# A nanobody at the surface of a Granulicella iron-trafficking protein

The surface our binder covers is part helix and part loop. The helices mix polar and hydrophobic side chains, while the loops present prolines and aromatic rings. It belongs to a probable Fe(2+)-trafficking protein from Granulicella, and the binder is a 115-residue nanobody.

Here is the target: MDHMVFCTKYKAEMKGLPEPPFDSEFGQKIYKNVSEKAWGEWVERQKMLLNEYRLQPWTREAQEFLVEQMNEFFFGEGGALPKEYVAPK

And here is the starting nanobody: QVQLVESGGGLVQAGGSLRLSCAASGFTIKYYIMYWYRQAPGKEREWVAAITTTRGTTEYADSVKGRFTISRDNAKNTVYLQMNSLKPEDTAVYYCYVLNLGNYWGQGTQVTVSA

Predicted structure:
Amino acid sequence: MDHMVFCTKYKAEMKGLPEPPFDSEFGQKIYKNVSEKAWGEWVERQKMLLNEYRLQPWTREAQEFLVEQMNEFFFGEGGALPKEYVAPK
Amino acid sequence: QVQLVESGGGLVQAGGSLRLSCAASGFTIKYYIMYWYRQAPGKEREWVAAITTTRGTTEYADSVKGRFTISRDNAKNTVYLQMNSLKPEDTAVYYCYVLNLGNYWGQGTQVTVSA
């Protein structure tokens, strides 16, 4: 069964992700508001960002940076960690 | 529960081939970047290959380009690394890793390439 969302990036009802991408309130925000299509575009940008900044993705520093960029990409709230963010285990 | 299980490692002579598998459970692999990393004795873990979600775009470390191929089977929720023309320098423990679900690694599978 498809999960449908009103995608904040495309301003349209679209197919969403099958599960939240993070175990947090921010993960729930994405799950409720970001389409599968927008998520795919973020994944390509994420790859470019990791290469550009030569980040090791498992580090807290890299994950916080990516969440800041993700927040800007989907919601236009660049440069800040969302208040809903909780670091992964 | 997110889990990654690597298999397919072994001992092979230089010039040979191996195919590694990473069976994933607890999440749907097609929505995440899946990575292979490796770690040789006395060295830091290094990136080998990645496969993305949208078009299955692949990327490779320069040292393995043309010899290794990452792929996935979404129906089996499994990622593969086909390693051809193996060299002694490829000797390492190979790890599967998923981005954006926390720090989930497999336990690794040993690849040993003899001269």
């Amino acid at each position: 069964m498809d999960h449908m969302v009103f995608c904040t990036k495309y301003k349209a009802e679209m197919k969403g992700l099958p599960e939240p991408p993070f175990d947090s309130e921010f993960g729930q925000k994405i799950y409720k508001n970001v389409s599968e299509k927008a998520w795919g575009e973020w994944v390509e940008r994420q790859k470019m960002l990791l290469n550009e900044y030569r980040l090791q993705p498992w580090t807290r520093e890299a994950q916080e940076f990516l969440v800041e960029q993700m927040n800007e990409f989907f919601f236009g709230e660049g440069g800040a960690l969302p208040k809903e963010y909780v670091a992964p285990k | 529960q997110v889990q990654l299980v690597e298999s397919g490692g072994g001992l092979v002579q230089a010039g040979g081939s191996l195919r590694l598998s990473c069976a994933a459970s607890g999440f749907t692999i097609k929505y995440y970047i899946m990575y292979w990393y490796r770690q040789a004795p006395g060295k830091e873990r290094e990136w080998v290959a990645a496969i993305t979600t949208t078009r299955g775009t692949t990327e490779y470390a320069d040292s393995v380009k043309g010899r290794f191929t990452i792929s996935r089977d979404n129906a089996k929720n499994t990622v593969y690394l086909q390693m051809n023309s193996l060299k002694p320098e490829d000797t390492a423990v190979y790890y599967c890793y998923v981005l954006n679900l926390g720090n989930y690694w497999g336990q690794g599978t040993q690849v040993t390439v003899s001269a």

Numbering runs sequentially along each chain, without an antibody scheme. Initially, the binder's CDR1 loop lies against target Leu17 to Pro21 and the helix carrying Trp39, CDR2 meets target Lys47, and CDR3 reaches target Phe22 and Trp58.

Every structure and outcome here is computed, and none is measured at the bench. A script makes each candidate from the best design so far, which we call the baseline.

## The tip of CDR3, beside target Phe22

In our first candidate, N100T, the predicted interaction with the target is strengthened. Binder Asn100 rests against target Phe22 and hydrogen bonds to Gln46. Threonine keeps Phe22 but bonds through its backbone to target Gln63 instead, while binder Asn103 lets go of that glutamine. Next door, binder Leu101 gains contact with target Phe22, Phe26 and Val67, so the benefit may come from reseating the loop. N100T joins the baseline.

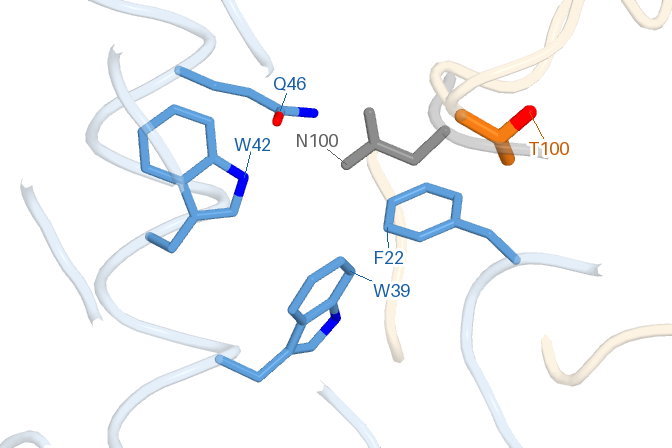
N100T, with the old side chain in gray, the new one in orange, and target Phe22, Trp39, Trp42 and Gln46 in blue. In every panel, a dashed line is a polar contact in that particular model; a bond that most other predictions lack is treated as absent in the text.

Introducing T100Y into the binder greatly decreases its predicted affinity. Where threonine touches target Phe22 and bonds to Gln63, the tyrosine candidate has no reliable placement on the target at all. A plausible reading is that the ring is too large for this spot, and Thr100 stays.

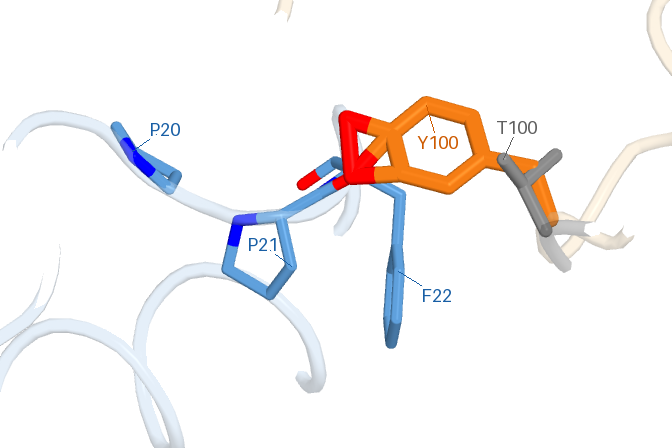
T100Y beside target Pro20, Pro21 and Phe22.

Modelled binding by the L101I candidate surpasses that of the baseline. Leucine touches target Phe22, Phe26, Val67, Met70 and Tyr85. Isoleucine keeps only Phe22, Val67 and Met70, and binder Thr52 loses its hold on target Glu44. Both side chains suit a hydrophobic patch, and the contacts do not explain the gain. We carry Ile101 forward.

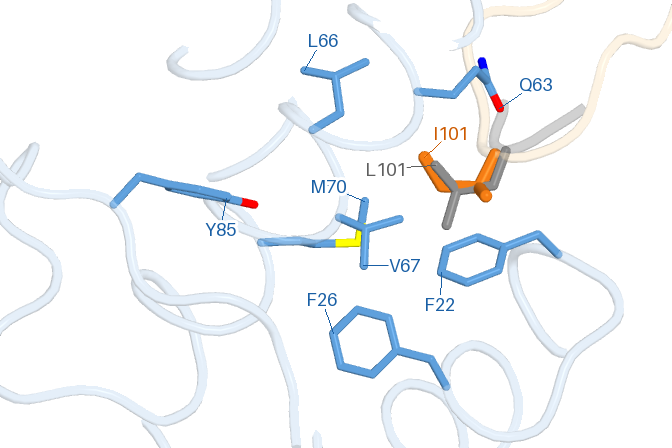
L101I among target Phe22, Phe26, Val67, Met70 and Tyr85.

## The flanks of CDR3, around target Pro57 and Trp58

Relative to the baseline, Y97W weakens the predicted association. Tyrosine and tryptophan both lie against target Pro57 and Trp58, so the larger ring finds no new partner. It may simply fit less comfortably, though the contacts cannot tell us. We keep Tyr97.

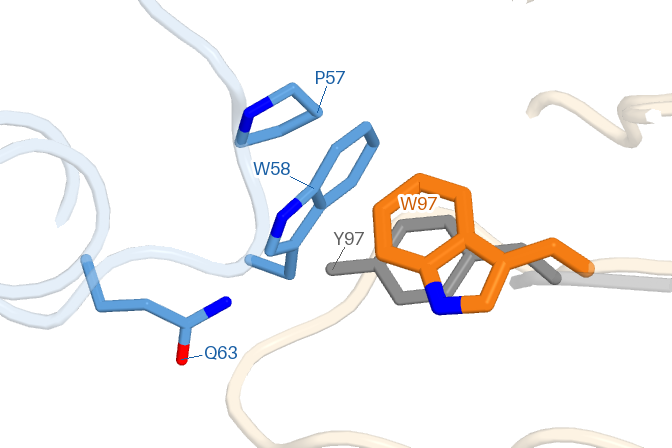
Y97W with target Pro57, Trp58 and Gln63.

For N103D, the computed binding verdict is strongly unfavorable. Binder Asn103 leans on target Trp58 and hydrogen bonds to its backbone; with aspartate, no dependable complex emerges. Aspartate has nearly the same shape, but it is charged and its side chain cannot donate a hydrogen bond. Either difference could be responsible, and Asn103 remains.

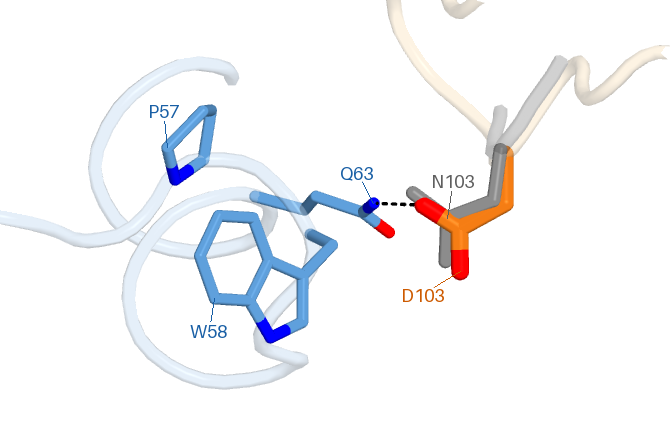
N103D near target Pro57, Trp58 and Gln63.

In the Y97M candidate, the modelled interaction is greatly weakened. Tyrosine's packing against target Pro57 and Trp58 gives way to an arrangement too uncertain to interpret. Aromatic faces generally sit well on proline and tryptophan, and flexible methionine offers no such face. Together with Y97W, this suggests a preference for a ring of tyrosine's size. The baseline stands.

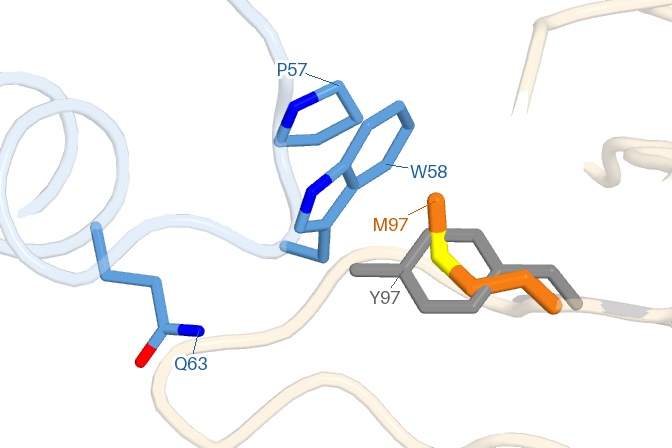
Y97M alongside target Pro57, Trp58 and Gln63.

Introducing I101F+N103V sharply lowers the expected affinity. In the baseline, Ile101 meets target Phe22, Val67 and Met70, and Asn103 bonds to the target's Trp58 backbone. The candidate cannot be positioned with confidence. Phenylalanine may crowd the patch, and valine has no side-chain hydrogen bond to offer, but we cannot separate the effects. Neither change is kept.

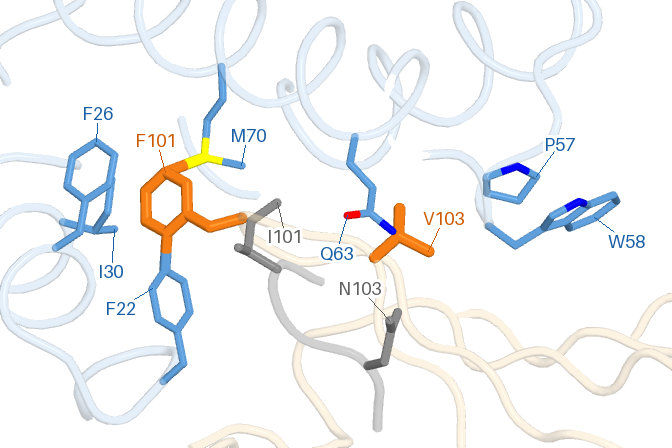
I101F+N103V with target residues including Phe22, Phe26, Trp58 and Met70.

## Target Gln46 and the proline-rich loop

Predicted binding by the L99Y candidate trails far behind that of the baseline. Binder Leu99 nestles among target Gln46, Leu50 and Pro57, whereas tyrosine leaves us without a trustworthy bound structure. Perhaps a long, rigid ring cannot fit between the helix and the loop. We set it aside.

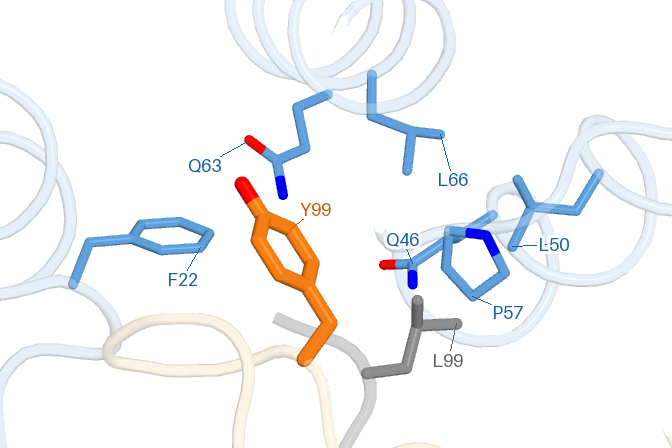
L99Y amid target Gln46, Leu50, Pro57 and their neighbors.

Relative to the baseline, F27K+L99G greatly strengthens the computed association. Binder Phe27 only grazes target Glu19, while lysine hydrogen bonds to the backbone of Pro20 and Pro21, whose carbonyls are natural partners for its amino group. Binder Gly99 gives up leucine's packing and makes a backbone hydrogen bond to target Gln46.

Elsewhere, binder Tyr32 now bonds to target Glu19, binder Tyr35 touches target Pro57, and binder Tyr97 bonds to target Gln63. Removing the leucine may let the surfaces settle closer, but neither change is tested alone, so the credit belongs to the pair. Both enter the baseline.

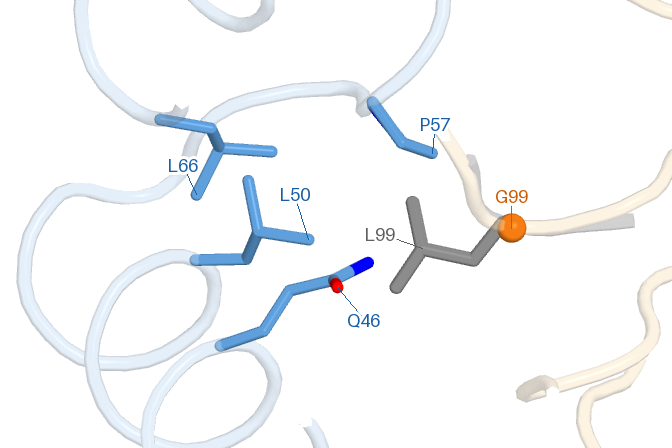
L99G with target Gln46, Leu50, Pro57 and Leu66.

## Along the target helix from Glu36 to Lys47

Looking at Y31W, the predicted binding verdict is unfavorable. Both rings contact target Leu17, Pro18, Glu36 and Trp39, and the binder's backbone bond to Trp39 survives. What disappears is the hydrogen bond to Glu36, which suggests that tyrosine's hydroxyl matters beside this carboxylate. Tyr31 stays.

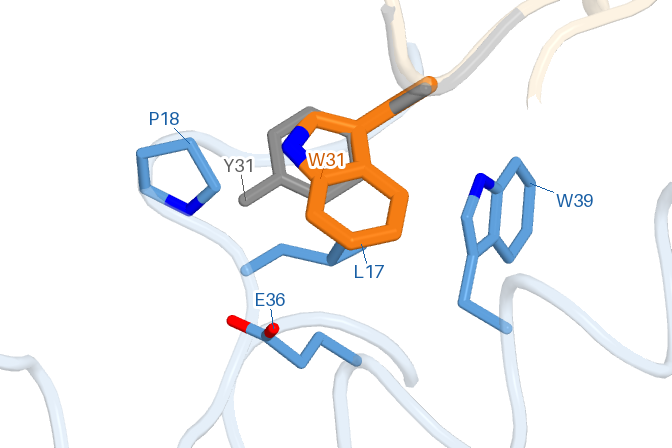
Y31W against target Leu17, Pro18, Glu36 and Trp39.

With T100S, the modelled interaction is weakened. Serine preserves threonine's hydrogen bonds to the target's Pro21 backbone and to Gln63. The losses lie farther off: binder Lys27 releases the backbone of target Pro20, binder Tyr32 loses its bond to target Glu19, and binder Glu59 loses its salt bridge with target Lys47. Threonine's extra methyl group may steady the loop, and with it the whole binder. We retain it.

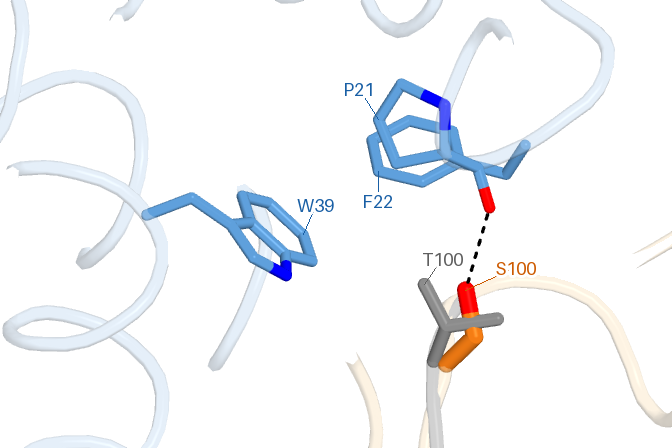
T100S near target Pro21, Phe22 and Trp39.

Introducing T52N into CDR2 decreases the predicted affinity. Threonine rests on target Lys47; asparagine hydrogen bonds to Glu44 instead, and binder Arg55 also comes against that glutamate. Meanwhile, the bond from binder Tyr32 to target Glu19 breaks. The new contacts apparently do not repay the lost ones, and Thr52 remains.

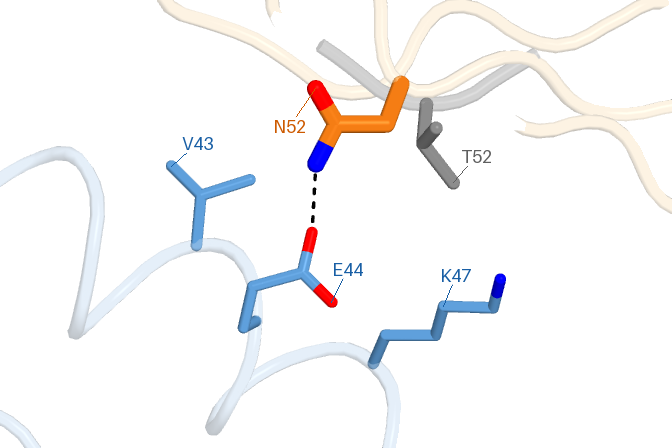
T52N beside target Val43, Glu44 and Lys47.

## CDR1, CDR2 and their neighbors

Computed binding by the I29L+T100S candidate falls short of the baseline's. Neither isoleucine nor leucine at binder position 29 makes lasting contact with the target, and Ser100 again keeps the local hydrogen bonds. Once more the bonds from binder Lys27 to target Pro20 and binder Tyr32 to target Glu19 vanish, and binder Ile101 also leaves target Leu66. Since T100S alone is a setback, it could account for this one, leaving the effect of I29L unclear. We take neither.

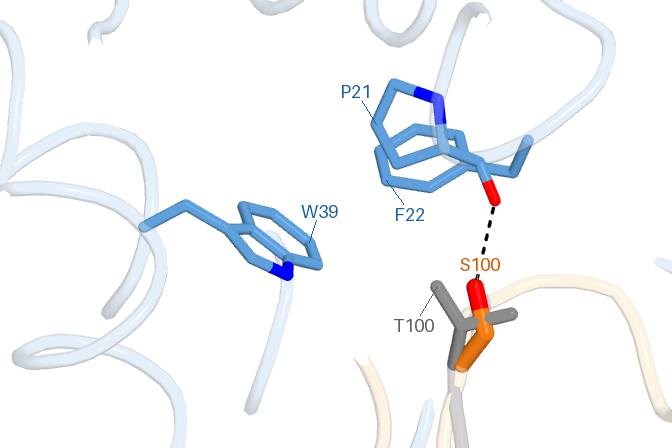
The T100S change with target Pro21, Phe22 and Trp39.

Compared with the baseline, Y32V+T53R severely weakens the expected association. Binder Tyr32 bonds to target Glu19 and lies against Pro21 and Trp39, while binder Thr53 touches target Val43. The candidate yields no credible binding geometry. Valine lacks tyrosine's reach and hydroxyl, and arginine brings bulk and charge to a hydrophobic contact. Either could be at fault, and both are dropped.

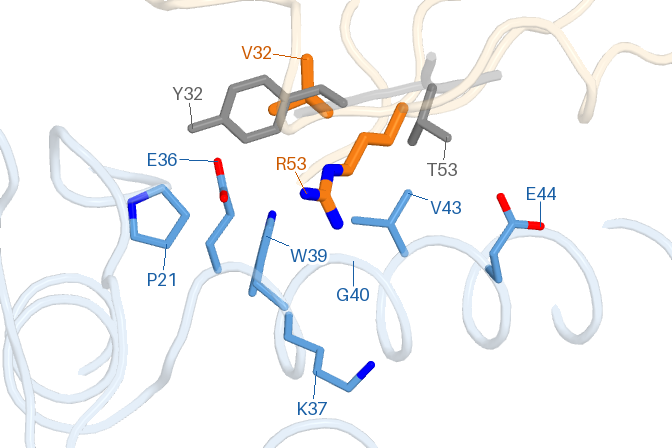
Y32V+T53R with target residues including Pro21, Trp39, Val43 and Glu44.

For Y32R+Y104W, the modelled verdict on binding is heavily unfavorable. Binder Arg32 bonds to the backbone of target Pro21, but gives up the Glu19 bond and the ring's packing. In CDR3, Tyr104 touches target Phe22 and bonds to both the backbone and side chain of Asp23, whereas tryptophan finds no stable partner.

Binder Ile33 and Thr52 gain contacts on the target helix, yet binder Lys27 and Thr28 lose hydrogen bonds to the proline-rich loop. That looser grip on the loop may explain the result, though we cannot divide it between the changes. Both tyrosines stay.

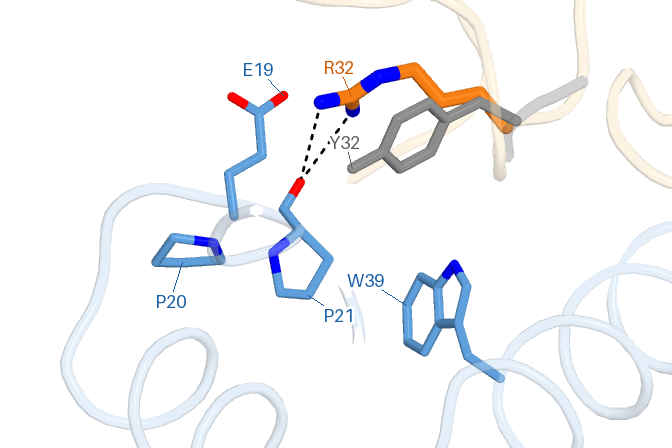
Y32R by target Glu19, Pro20, Pro21 and Trp39.

In the E59Y+G99T candidate, the predicted interaction is much weakened. Binder Tyr59 still lies against target Lys47 but cannot form glutamate's salt bridge. Binder Thr99 loses glycine's backbone bond to target Gln46 and only brushes Gln46, Pro57 and Gln63. Although binder Ile33 gains contact with target Gln46, binder Lys27 loses its bond to target Pro21, and binder Tyr32 loses target Glu19 and Trp39. Lost charge pairing and added bulk are both plausible causes, and neither change is adopted.

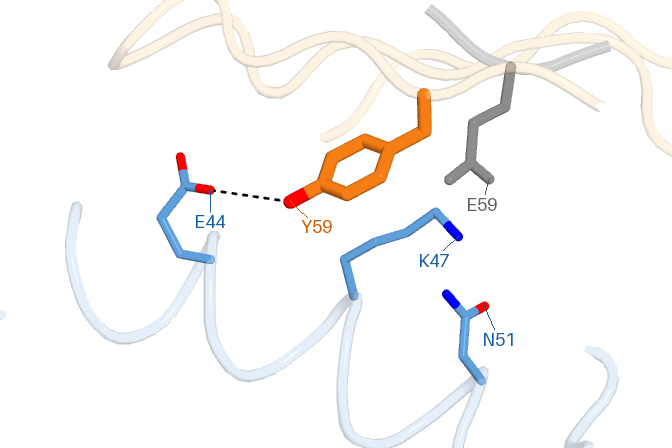
E59Y next to target Glu44, Lys47 and Asn51.

## The interface as a whole

The best design carries F27K+L99G+N100T+L101I. It is predicted to bind far better than the starting nanobody, with a confidently modelled interface.

Here is its sequence: QVQLVESGGGLVQAGGSLRLSCAASGKTIKYYIMYWYRQAPGKEREWVAAITTTRGTTEYADSVKGRFTISRDNAKNTVYLQMNSLKPEDTAVYYCYVGTIGNYWGQGTQVTVSA

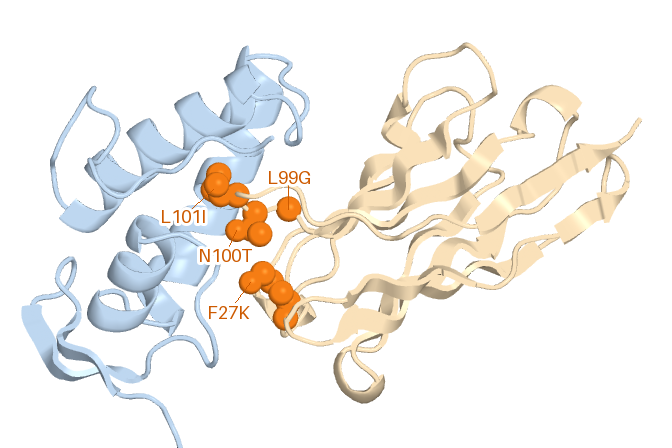
The final complex, with the target in pale blue, the binder in pale orange, and side chains that differ from the start as orange spheres.

So what does this target want? Along its proline-rich loop and the adjoining helix, the predictions favor tyrosines that both pack and hydrogen bond: binder Tyr31, Tyr32 and Tyr104, bonding to target Glu36, Glu19 and Asp23 respectively. As a pair, they also favor lysine at binder position 27, reaching the loop's backbone, and glycine at 99, beside target Gln46.

In CDR3 they favor compact, branched threonine at 100 and isoleucine at 101, against the target's Phe22, Val67 and Met70 patch. Around target Pro57 and Trp58, they prefer tyrosine at binder position 97 and a neutral amide at 103, with framework Tyr37 and Trp105 packing alongside, untested. Binder Thr52 and negatively charged Glu59 attend to target Lys47. The evidence for binder positions 32, 59 and 104 comes only from paired changes, so it is less certain.

The predictions argue against tyrosine's bulk at binder positions 99 and 100, serine at 100, aspartate at 103, asparagine at 52, methionine at 97, and tryptophan in place of the tyrosines at 31 and 97.